Target, leucine-rich repeat-containing protein 39 (lrrc39) from Danio rerio: MTGVTVCCGTVNSIKALWETRIKKTKDDLKKEKEQKDRRAVGRLTGAWEDRIILAKLKEKIVTEEGRVILRIEKEEWKTLPPALVQLSQIQEWQLHRIGLQRIPRFISSFQSLIVLDLSRNSVTEIPKEIGKLTRLRELLLSYNRVSYVPEELGCCENLEKLELAMNRDLDELPTQLSNLKKLSHLDLSMNQFTTIPDCVVNLPSLEWLDMGSNILETLPDNIHRMEKLHTLWLPRNELEYLPDNISRMKSLDTLVLSKNKLRDIPPLMEGMSNLRFVNFRDNPLTYDVTLPDLNEDVEEEENDREMFGREFMNFYIQEARKRGSQNFTSVLNVMLEGVSETA

Starting nanobody, numbered sequentially along its chain: EVQVVESGGGLVQPGGSLRLSCAASGFTFSRYSYAMAWYRQAPGNQHERVAIITSGGSTNYPDSVKGRFTISRDNAKNTGYLQMNSLKSEDTAVYYCAARYWSETGYRPEYDYWGQGTQVTVSS

Predicted complex (target, then binder):
Amino acid sequence: MTGVTVCCGTVNSIKALWETRIKKTKDDLKKEKEQKDRRAVGRLTGAWEDRIILAKLKEKIVTEEGRVILRIEKEEWKTLPPALVQLSQIQEWQLHRIGLQRIPRFISSFQSLIVLDLSRNSVTEIPKEIGKLTRLRELLLSYNRVSYVPEELGCCENLEKLELAMNRDLDELPTQLSNLKKLSHLDLSMNQFTTIPDCVVNLPSLEWLDMGSNILETLPDNIHRMEKLHTLWLPRNELEYLPDNISRMKSLDTLVLSKNKLRDIPPLMEGMSNLRFVNFRDNPLTYDVTLPDLNEDVEEEENDREMFGREFMNFYIQEARKRGSQNFTSVLNVMLEGVSETA
Amino acid sequence: EVQVVESGGGLVQPGGSLRLSCAASGFTFSRYSYAMAWYRQAPGNQHERVAIITSGGSTNYPDSVKGRFTISRDNAKNTGYLQMNSLKSEDTAVYYCAARYWSETGYRPEYDYWGQGTQVTVSS
């Protein structure tokens, strides 16, 4: 039962302390039951319940890689009891599929928290007290019911990873989110965002962004301000055009644009030398372009290049220039007429 | 049975106003995570999204109609609206209402509902 591999005896000491407390609680309960036989003692029921709940919570403590973790999975805990504050040295909460409906306001007592993983619950609200967790590095709330993110999340100055995928009514973020100077990973997929919020564009350290399965129609013209972004997931949106400034995203390595409404590829993207993976599958591109097949005798699964990859992108751009010398005026006129109708 | 029905189209002079309605039946906007959107299509042109309102109430418009069109919804009446002001001849099109569905597992296009459209004609 002493699985501590780090020189910190905190985990072993915590387990030993809790085991002693569990035993004492059971002994006390036995004495109280004997008194209850002679009279009703309603006030002891509350204290007894707190000791039992705390004992159950202590059984959920594990130690991995030197971290003290509260781990509960697939066991119903719609709320977390205030007695949990007695375990404020916990560094991670891993609470999955427990039916949790809210993050308790006493979360602020957990000043040692580094990871708060509440994925796949029923959380509707992030309390403002989240802003007191200045050591927090990861906040994972995917597959919940969060519809509002408090501005105080911007106070979590050490936050590196934020996941809010599949919070199906989430459609905006507070401007203060741009205060997260260390945020490098942001998952906003499967929500109802209609644009990339300005606060996301202004995140200075963001390296990875997923906004797939939203309802984006355009990207911001200033998207190139995301200087450290190397991975951008935008599949299953309604993007009709890419801003020309996308070509100025110098760190971009991976760009997924599948299942959008894109008609064209900005020609300047040909110069994006860092772009290794780009996916245009399932877009209504104006020109029907087929890459030359160098191995015609081989009919295997090497066809992953269809509307995919940098080779396709560059070939499409070159073909569009060729066909555009004859058809460019007509395509441009249709685009200009469409803009004139919408403008 | 589930459906959406547009109404309120018609003939209007440039500078005029119209209010389109999108009445839903067979489902309730507020019970499910539906976004409501308006699309338009003029002859020879592609569908263009002109307004969207999310289940959370956020709205978005393309530059061509921003400031002139306003989308709203009344969940009690299970109805969405598009207020179109300062209409131009370029706004002449068939306008379609769409209800876009989000499930617990994400966007579910097989549960999207589209109206049959209502004609808006802007001419002097």

All structures and binding outcomes here are computed predictions, not measurements.

## Candidate 1

Q: In the binder's CDR3, Ser103 grazes target Met166 and Arg168, and Thr105 grazes target Met166 and Met190. What do p.Ser103Gly and p.Thr105Ser do?

A: The pair is predicted to be neutral, so the starting design remains the current lead. The smaller residues keep the same faint contacts, suggesting that the trimmed atoms contribute little.

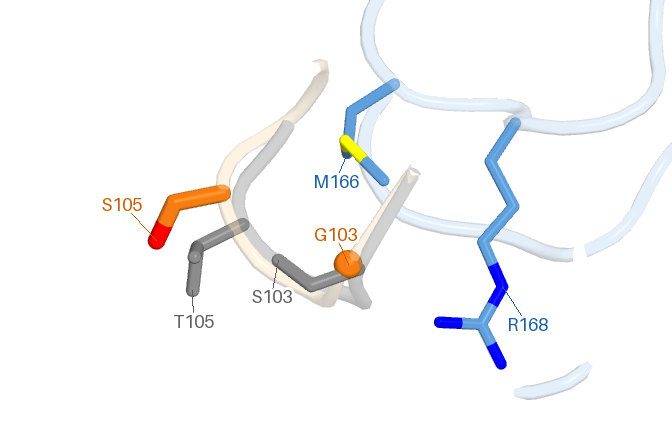
Substitutions p.Ser103Gly and p.Thr105Ser, with old side chains gray, new ones orange, and target Met166 and Arg168 blue. Only one of the repeated predictions is pictured each time, with dashes for its possible hydrogen bonds; the text follows the consensus of the predictions, so the two can differ.

## Candidate 2

Q: Binder framework residue Pro62 brushes target Glu217. How does p.Pro62Lys fare?

A: The prediction is neutral, and the current lead stays. Lysine forms a salt bridge with target Glu240, but binder Ser33 and Trp102 lose contacts with target Arg168. These and other shifts may cancel out.

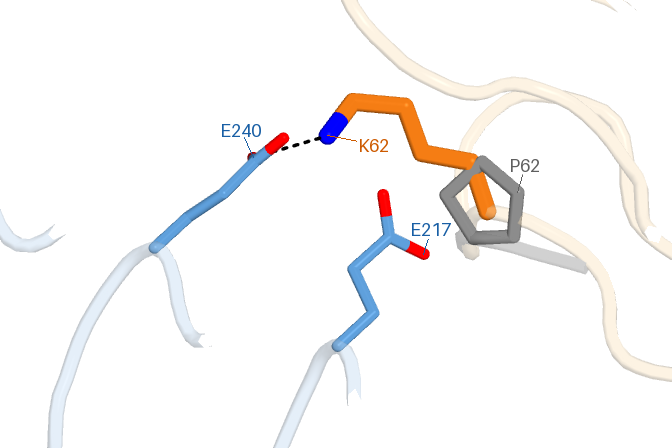
Substitution p.Pro62Lys by target Glu217 and Glu240, with the old binder overlaid on the new pose.

## Candidate 3

Q: Tyr107, in the binder's CDR3, has no stable target contact. What follows from p.Tyr107Trp?

A: It is predicted to be deleterious and is dropped. Tryptophan rests against target Tyr143, Met166 and Met190. However, binder Trp102 loses its hydrogen bond to the target Asn191 backbone, and binder Asp112 approaches the similarly negative target Glu238, perhaps outweighing the new packing.

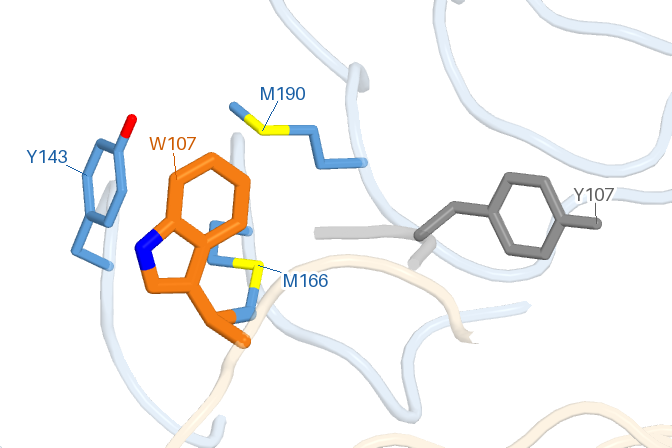
Substitution p.Tyr107Trp by target Tyr143, Met166 and Met190, with the old binder overlaid on the new pose.

## Candidate 4

Q: Neither Arg31 nor Tyr32 in the binder's CDR1 consistently reaches the target. What about p.Arg31Ser with p.Tyr32Gly?

A: This pair is predicted to be neutral and is not kept. The replacements also lack stable contacts, which probably explains why removing two large side chains matters little.

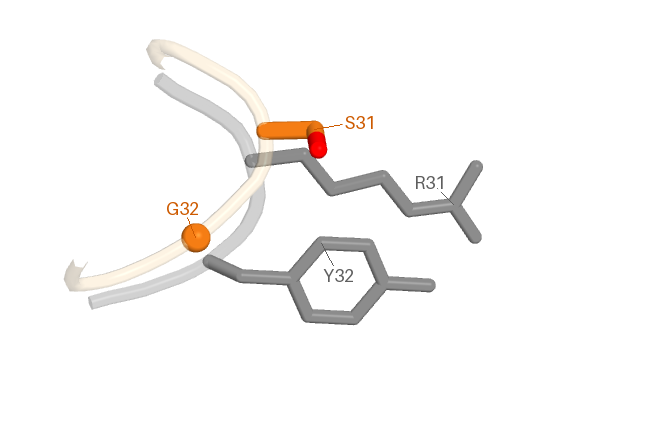
Substitutions p.Arg31Ser and p.Tyr32Gly, with no target residue close enough to show.

## Candidate 5

Q: Binder Thr59 in CDR2 has no lasting contact, while Ser103 skims target Met166 and Arg168. How do p.Thr59Ser and p.Ser103Tyr perform?

A: Together they are predicted to be deleterious, leaving the current lead in place. Neither gains contacts, and binder Trp102 stops packing against target Arg168. The bulky tyrosine may disturb its neighbour, though its effect is not isolated.

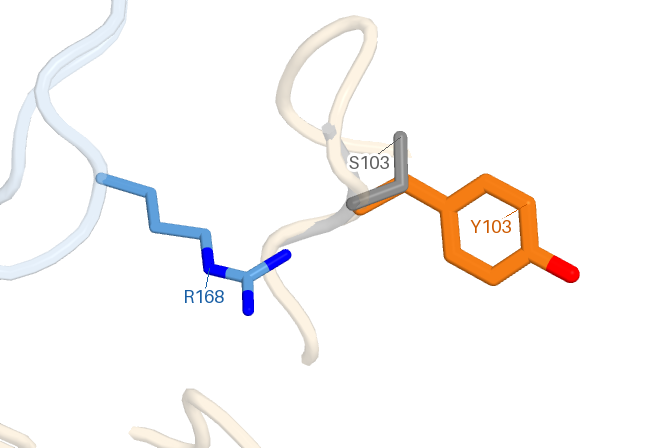
Substitution p.Ser103Tyr beside target Arg168.

## Candidate 6

Q: Binder Gly56 in CDR2 lightly touches target Asp169 and Asp171, while binder Tyr107 lacks a stable partner. What comes of p.Gly56Lys with p.Tyr107Trp?

A: The combination is predicted to be beneficial and becomes the current lead. Lys56 forms a salt bridge with target Asp171, hydrogen-bonds to the target Ser147 backbone, and lies against target Tyr148 and Asp169. Trp107 now packs against target Arg236. Because the tryptophan alone is unfavorable, the gain probably depends on placing a positive charge beside the acidic patch.

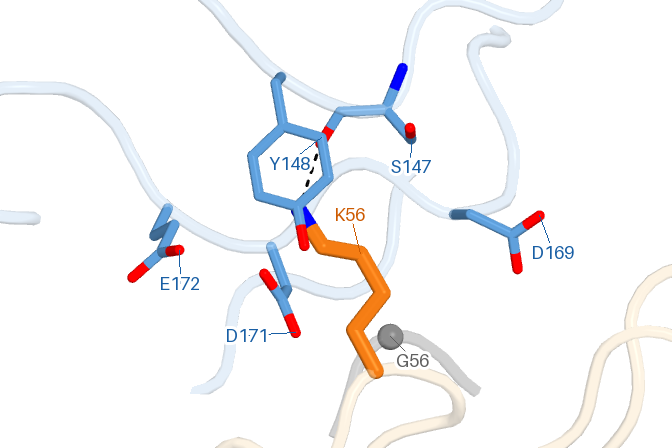
Substitution p.Gly56Lys among target Ser147, Tyr148, Asp169, Asp171 and Glu172.

## Candidate 7

Q: Binder Ser55 in CDR2 hydrogen-bonds to target Asp169 and Gln192. In CDR3, Arg100 touches target Ile215 and pairs with target Glu238, while Trp107 meets target Arg236. What do p.Ser55Leu, p.Arg100Tyr and p.Trp107Tyr do?

A: They are predicted to be deleterious and are discarded. Tyr107 contacts target Ser213 through Ile215 and Arg236 through Glu238. Yet Leu55 keeps only its backbone hydrogen bond, and Tyr100 cannot form the salt bridge. These polar losses plausibly outweigh the added packing.

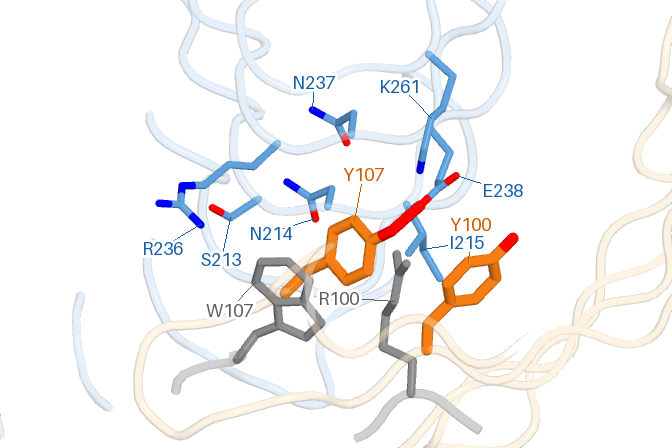
Substitutions p.Trp107Tyr and p.Arg100Tyr near target residues including Ile215, Arg236 and Glu238.

## Candidate 8

Q: Binder Thr59 has no regular partner, and CDR3 residues Ser103, Glu104 and Thr105 skim the target's Met166 and Arg168 patch. How do p.Thr59Trp, p.Ser103Tyr, p.Glu104Trp and p.Thr105Leu fare?

A: A deleterious effect is predicted, so none is kept. The larger side chains find no firm contacts. Meanwhile, binder Arg100 loses its salt bridge to target Glu238, and binder Trp102 loses its packing against target Ile215, suggesting that the bulk disturbs the loop's fit.

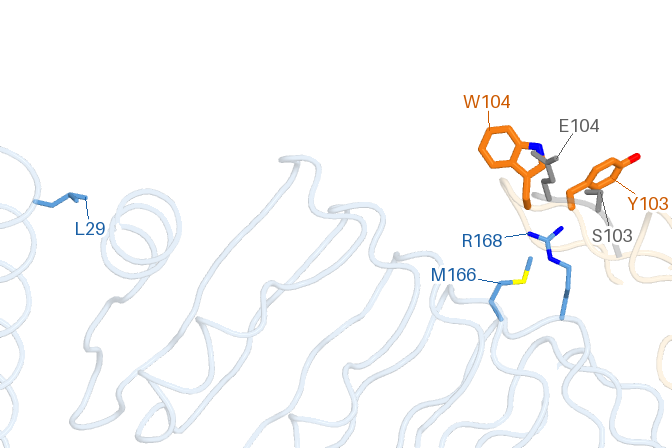
Substitutions p.Glu104Trp and p.Ser103Tyr with target Leu29, Met166 and Arg168.

## Candidate 9

Q: In the binder, Arg31 lacks stable contacts, CDR2 Ser58 hydrogen-bonds to target Asp171, Pro62 brushes target Glu217, and Thr105 grazes target Met166. What results from p.Arg31Ser, p.Ser58Asn, p.Pro62Lys and p.Thr105Tyr?

A: The set is predicted to be beneficial, and all four enter the current lead. Asn58 keeps the hydrogen bond and adds packing against target Asp171, while Lys62 forms salt bridges with target Glu217 and Glu240. Ser31 remains unengaged, and Tyr105 only brushes target Met166 and Met190. A closer match to the acidic surface may help, but no single substitution can be credited, and p.Pro62Lys alone is neutral in candidate 2.

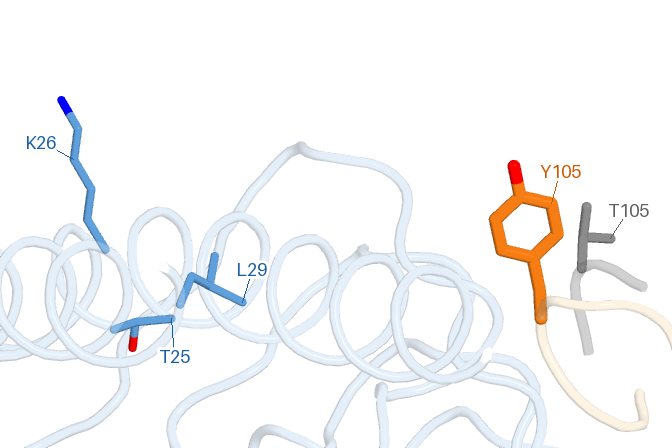
Substitution p.Thr105Tyr with target Thr25, Lys26 and Leu29.

## Candidate 10

Q: Binder Tyr32 has no persistent contact, and binder Glu104 skims target Tyr143, Met166 and Arg168. What do p.Tyr32Gly and p.Glu104Pro change?

A: Their predicted effect is neutral, and the current lead stands. Gly32 stays unengaged. Pro104 settles against target Arg168, but binder Trp102 loses packing with target Asn191, possibly an even trade.

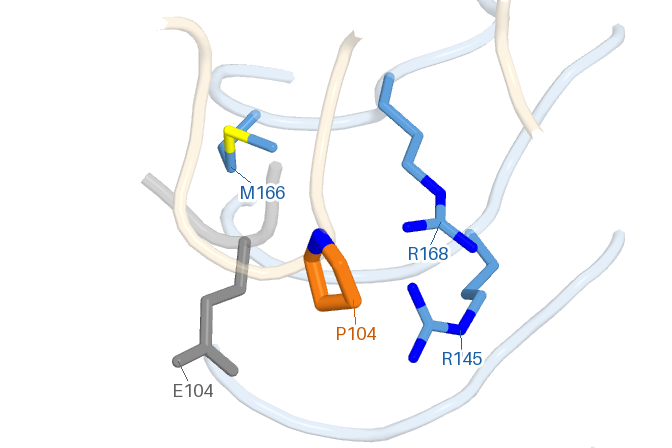
Substitution p.Glu104Pro near target Arg145, Met166 and Arg168.

## Candidate 11

Q: Binder Arg100 pairs with target Glu238, while binder Trp102 lies against target Arg168, Asn191, Gln192 and Ile215. How do p.Arg100Asn and p.Trp102Tyr perform?

A: The pair is predicted to be deleterious and is set aside. The short, uncharged Asn100 loses the salt bridge. Tyr102 keeps much of the packing and adds target Met190, but no longer reaches target Ile215. Either loss could be responsible.

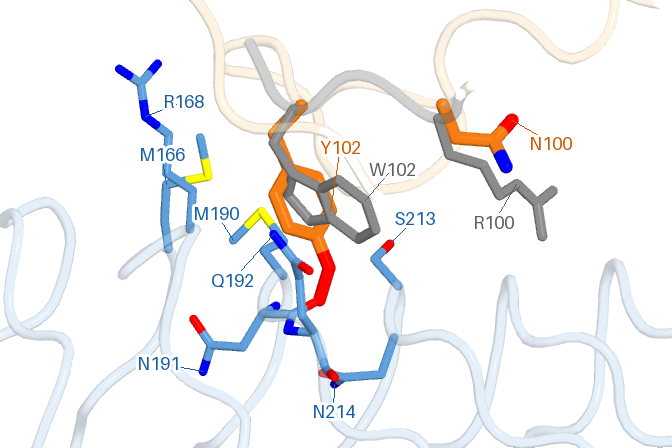
Substitutions p.Trp102Tyr and p.Arg100Asn with target residues including Arg168, Met190, Asn191 and Gln192.

## Candidate 12

Q: Binder Tyr32 lacks a partner, and binder Trp107 now only grazes target Asn214 and Arg236. What follows from p.Tyr32Gly with p.Trp107Leu?

A: This candidate is predicted to be beneficial and takes over as the current lead. Gly32 has no stable contact and Leu107 merely brushes target Asn214 and Ile215, so direct contacts explain little. Binder Arg108 is no longer near target Arg236, which may ease repulsion, although binder Glu48 approaches the like-charged target Glu240.

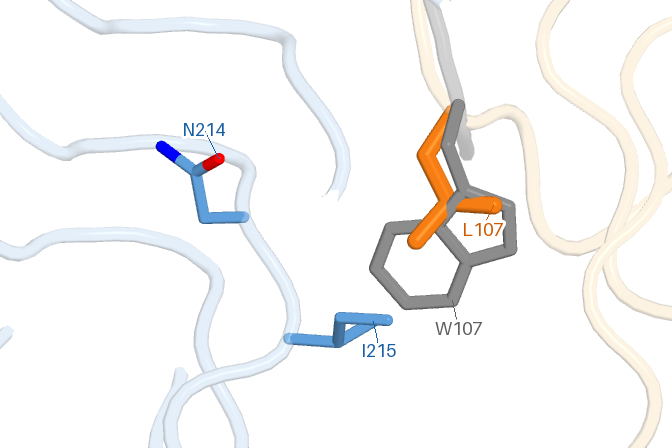
Substitution p.Trp107Leu by target Asn214 and Ile215, with the old binder overlaid on the new pose.

## Candidate 13

Q: Binder Tyr105 lightly touches target Met166 and Met190. What does p.Tyr105Ile do?

A: It is predicted to be deleterious, so tyrosine stays. Isoleucine makes no consistent target contact. The ring's reach or its influence on loop shape may matter, but such faint contacts leave the cause uncertain.

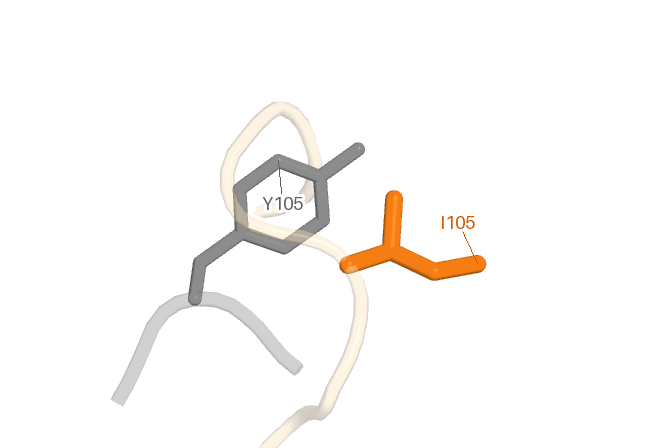
Substitution p.Tyr105Ile, with the old binder overlaid on the new pose and no target residue close enough to show.

## Candidate 14

Q: Binder Ser31 and Gly32 lack stable contacts, while binder Leu107 brushes target Asn214 and Ile215. How do p.Ser31Gly, p.Gly32Tyr and p.Leu107Trp fare?

A: They are predicted to be slightly deleterious and are not adopted. The CDR1 residues remain unengaged, and Trp107 grazes target Arg236. Binder Arg108 again sits near that arginine, consistent with the repulsion proposed for candidate 12.

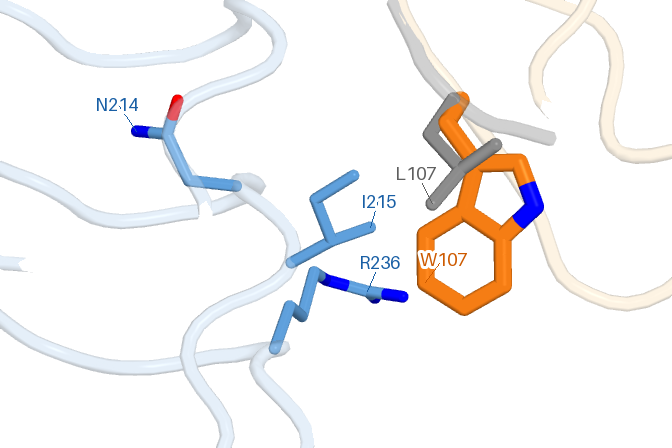
Substitution p.Leu107Trp near target Asn214, Ile215 and Arg236.

## What this target wants

The best design overall is candidate 12: EVQVVESGGGLVQPGGSLRLSCAASGFTFSSGSYAMAWYRQAPGNQHERVAIITSKGNTNYKDSVKGRFTISRDNAKNTGYLQMNSLKSEDTAVYYCAARYWSEYGLRPEYDYWGQGTQVTVSS

It carries p.Arg31Ser, p.Tyr32Gly, p.Gly56Lys, p.Ser58Asn, p.Pro62Lys, p.Thr105Tyr and p.Tyr107Leu. It is predicted to be far better than the starting design, and its interface is modelled with confidence.

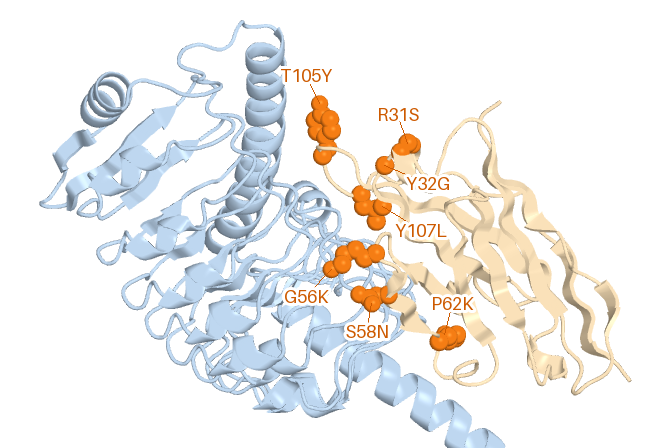
The final complex, with the target pale blue, the binder pale orange and side chains that differ from the start as orange spheres.

The predictions favor polar and positive side chains against the target's acidic loops. In the binder's CDR2, that means the hydrogen-bonding Thr54, Ser55 and Asn58, plus Lys56, facing the target patch of Asp169, Asp171, Glu172 and Gln192. Binder Arg49 and Arg100 pair with target Glu238, which also hydrogen-bonds to binder Tyr39, while binder Lys62 pairs with target Glu240.

In CDR3, they favor a broad aromatic at 102, where tryptophan spans target Arg168 and Ile215, and tyrosine over isoleucine at 105. Leucine appears preferable to tryptophan at 107, though that comparison always includes CDR1 changes. They argue against giving up the polar contacts of binder Ser55 and Arg100 or adding bulk at binder position 103, although these cautions rest on combined substitutions.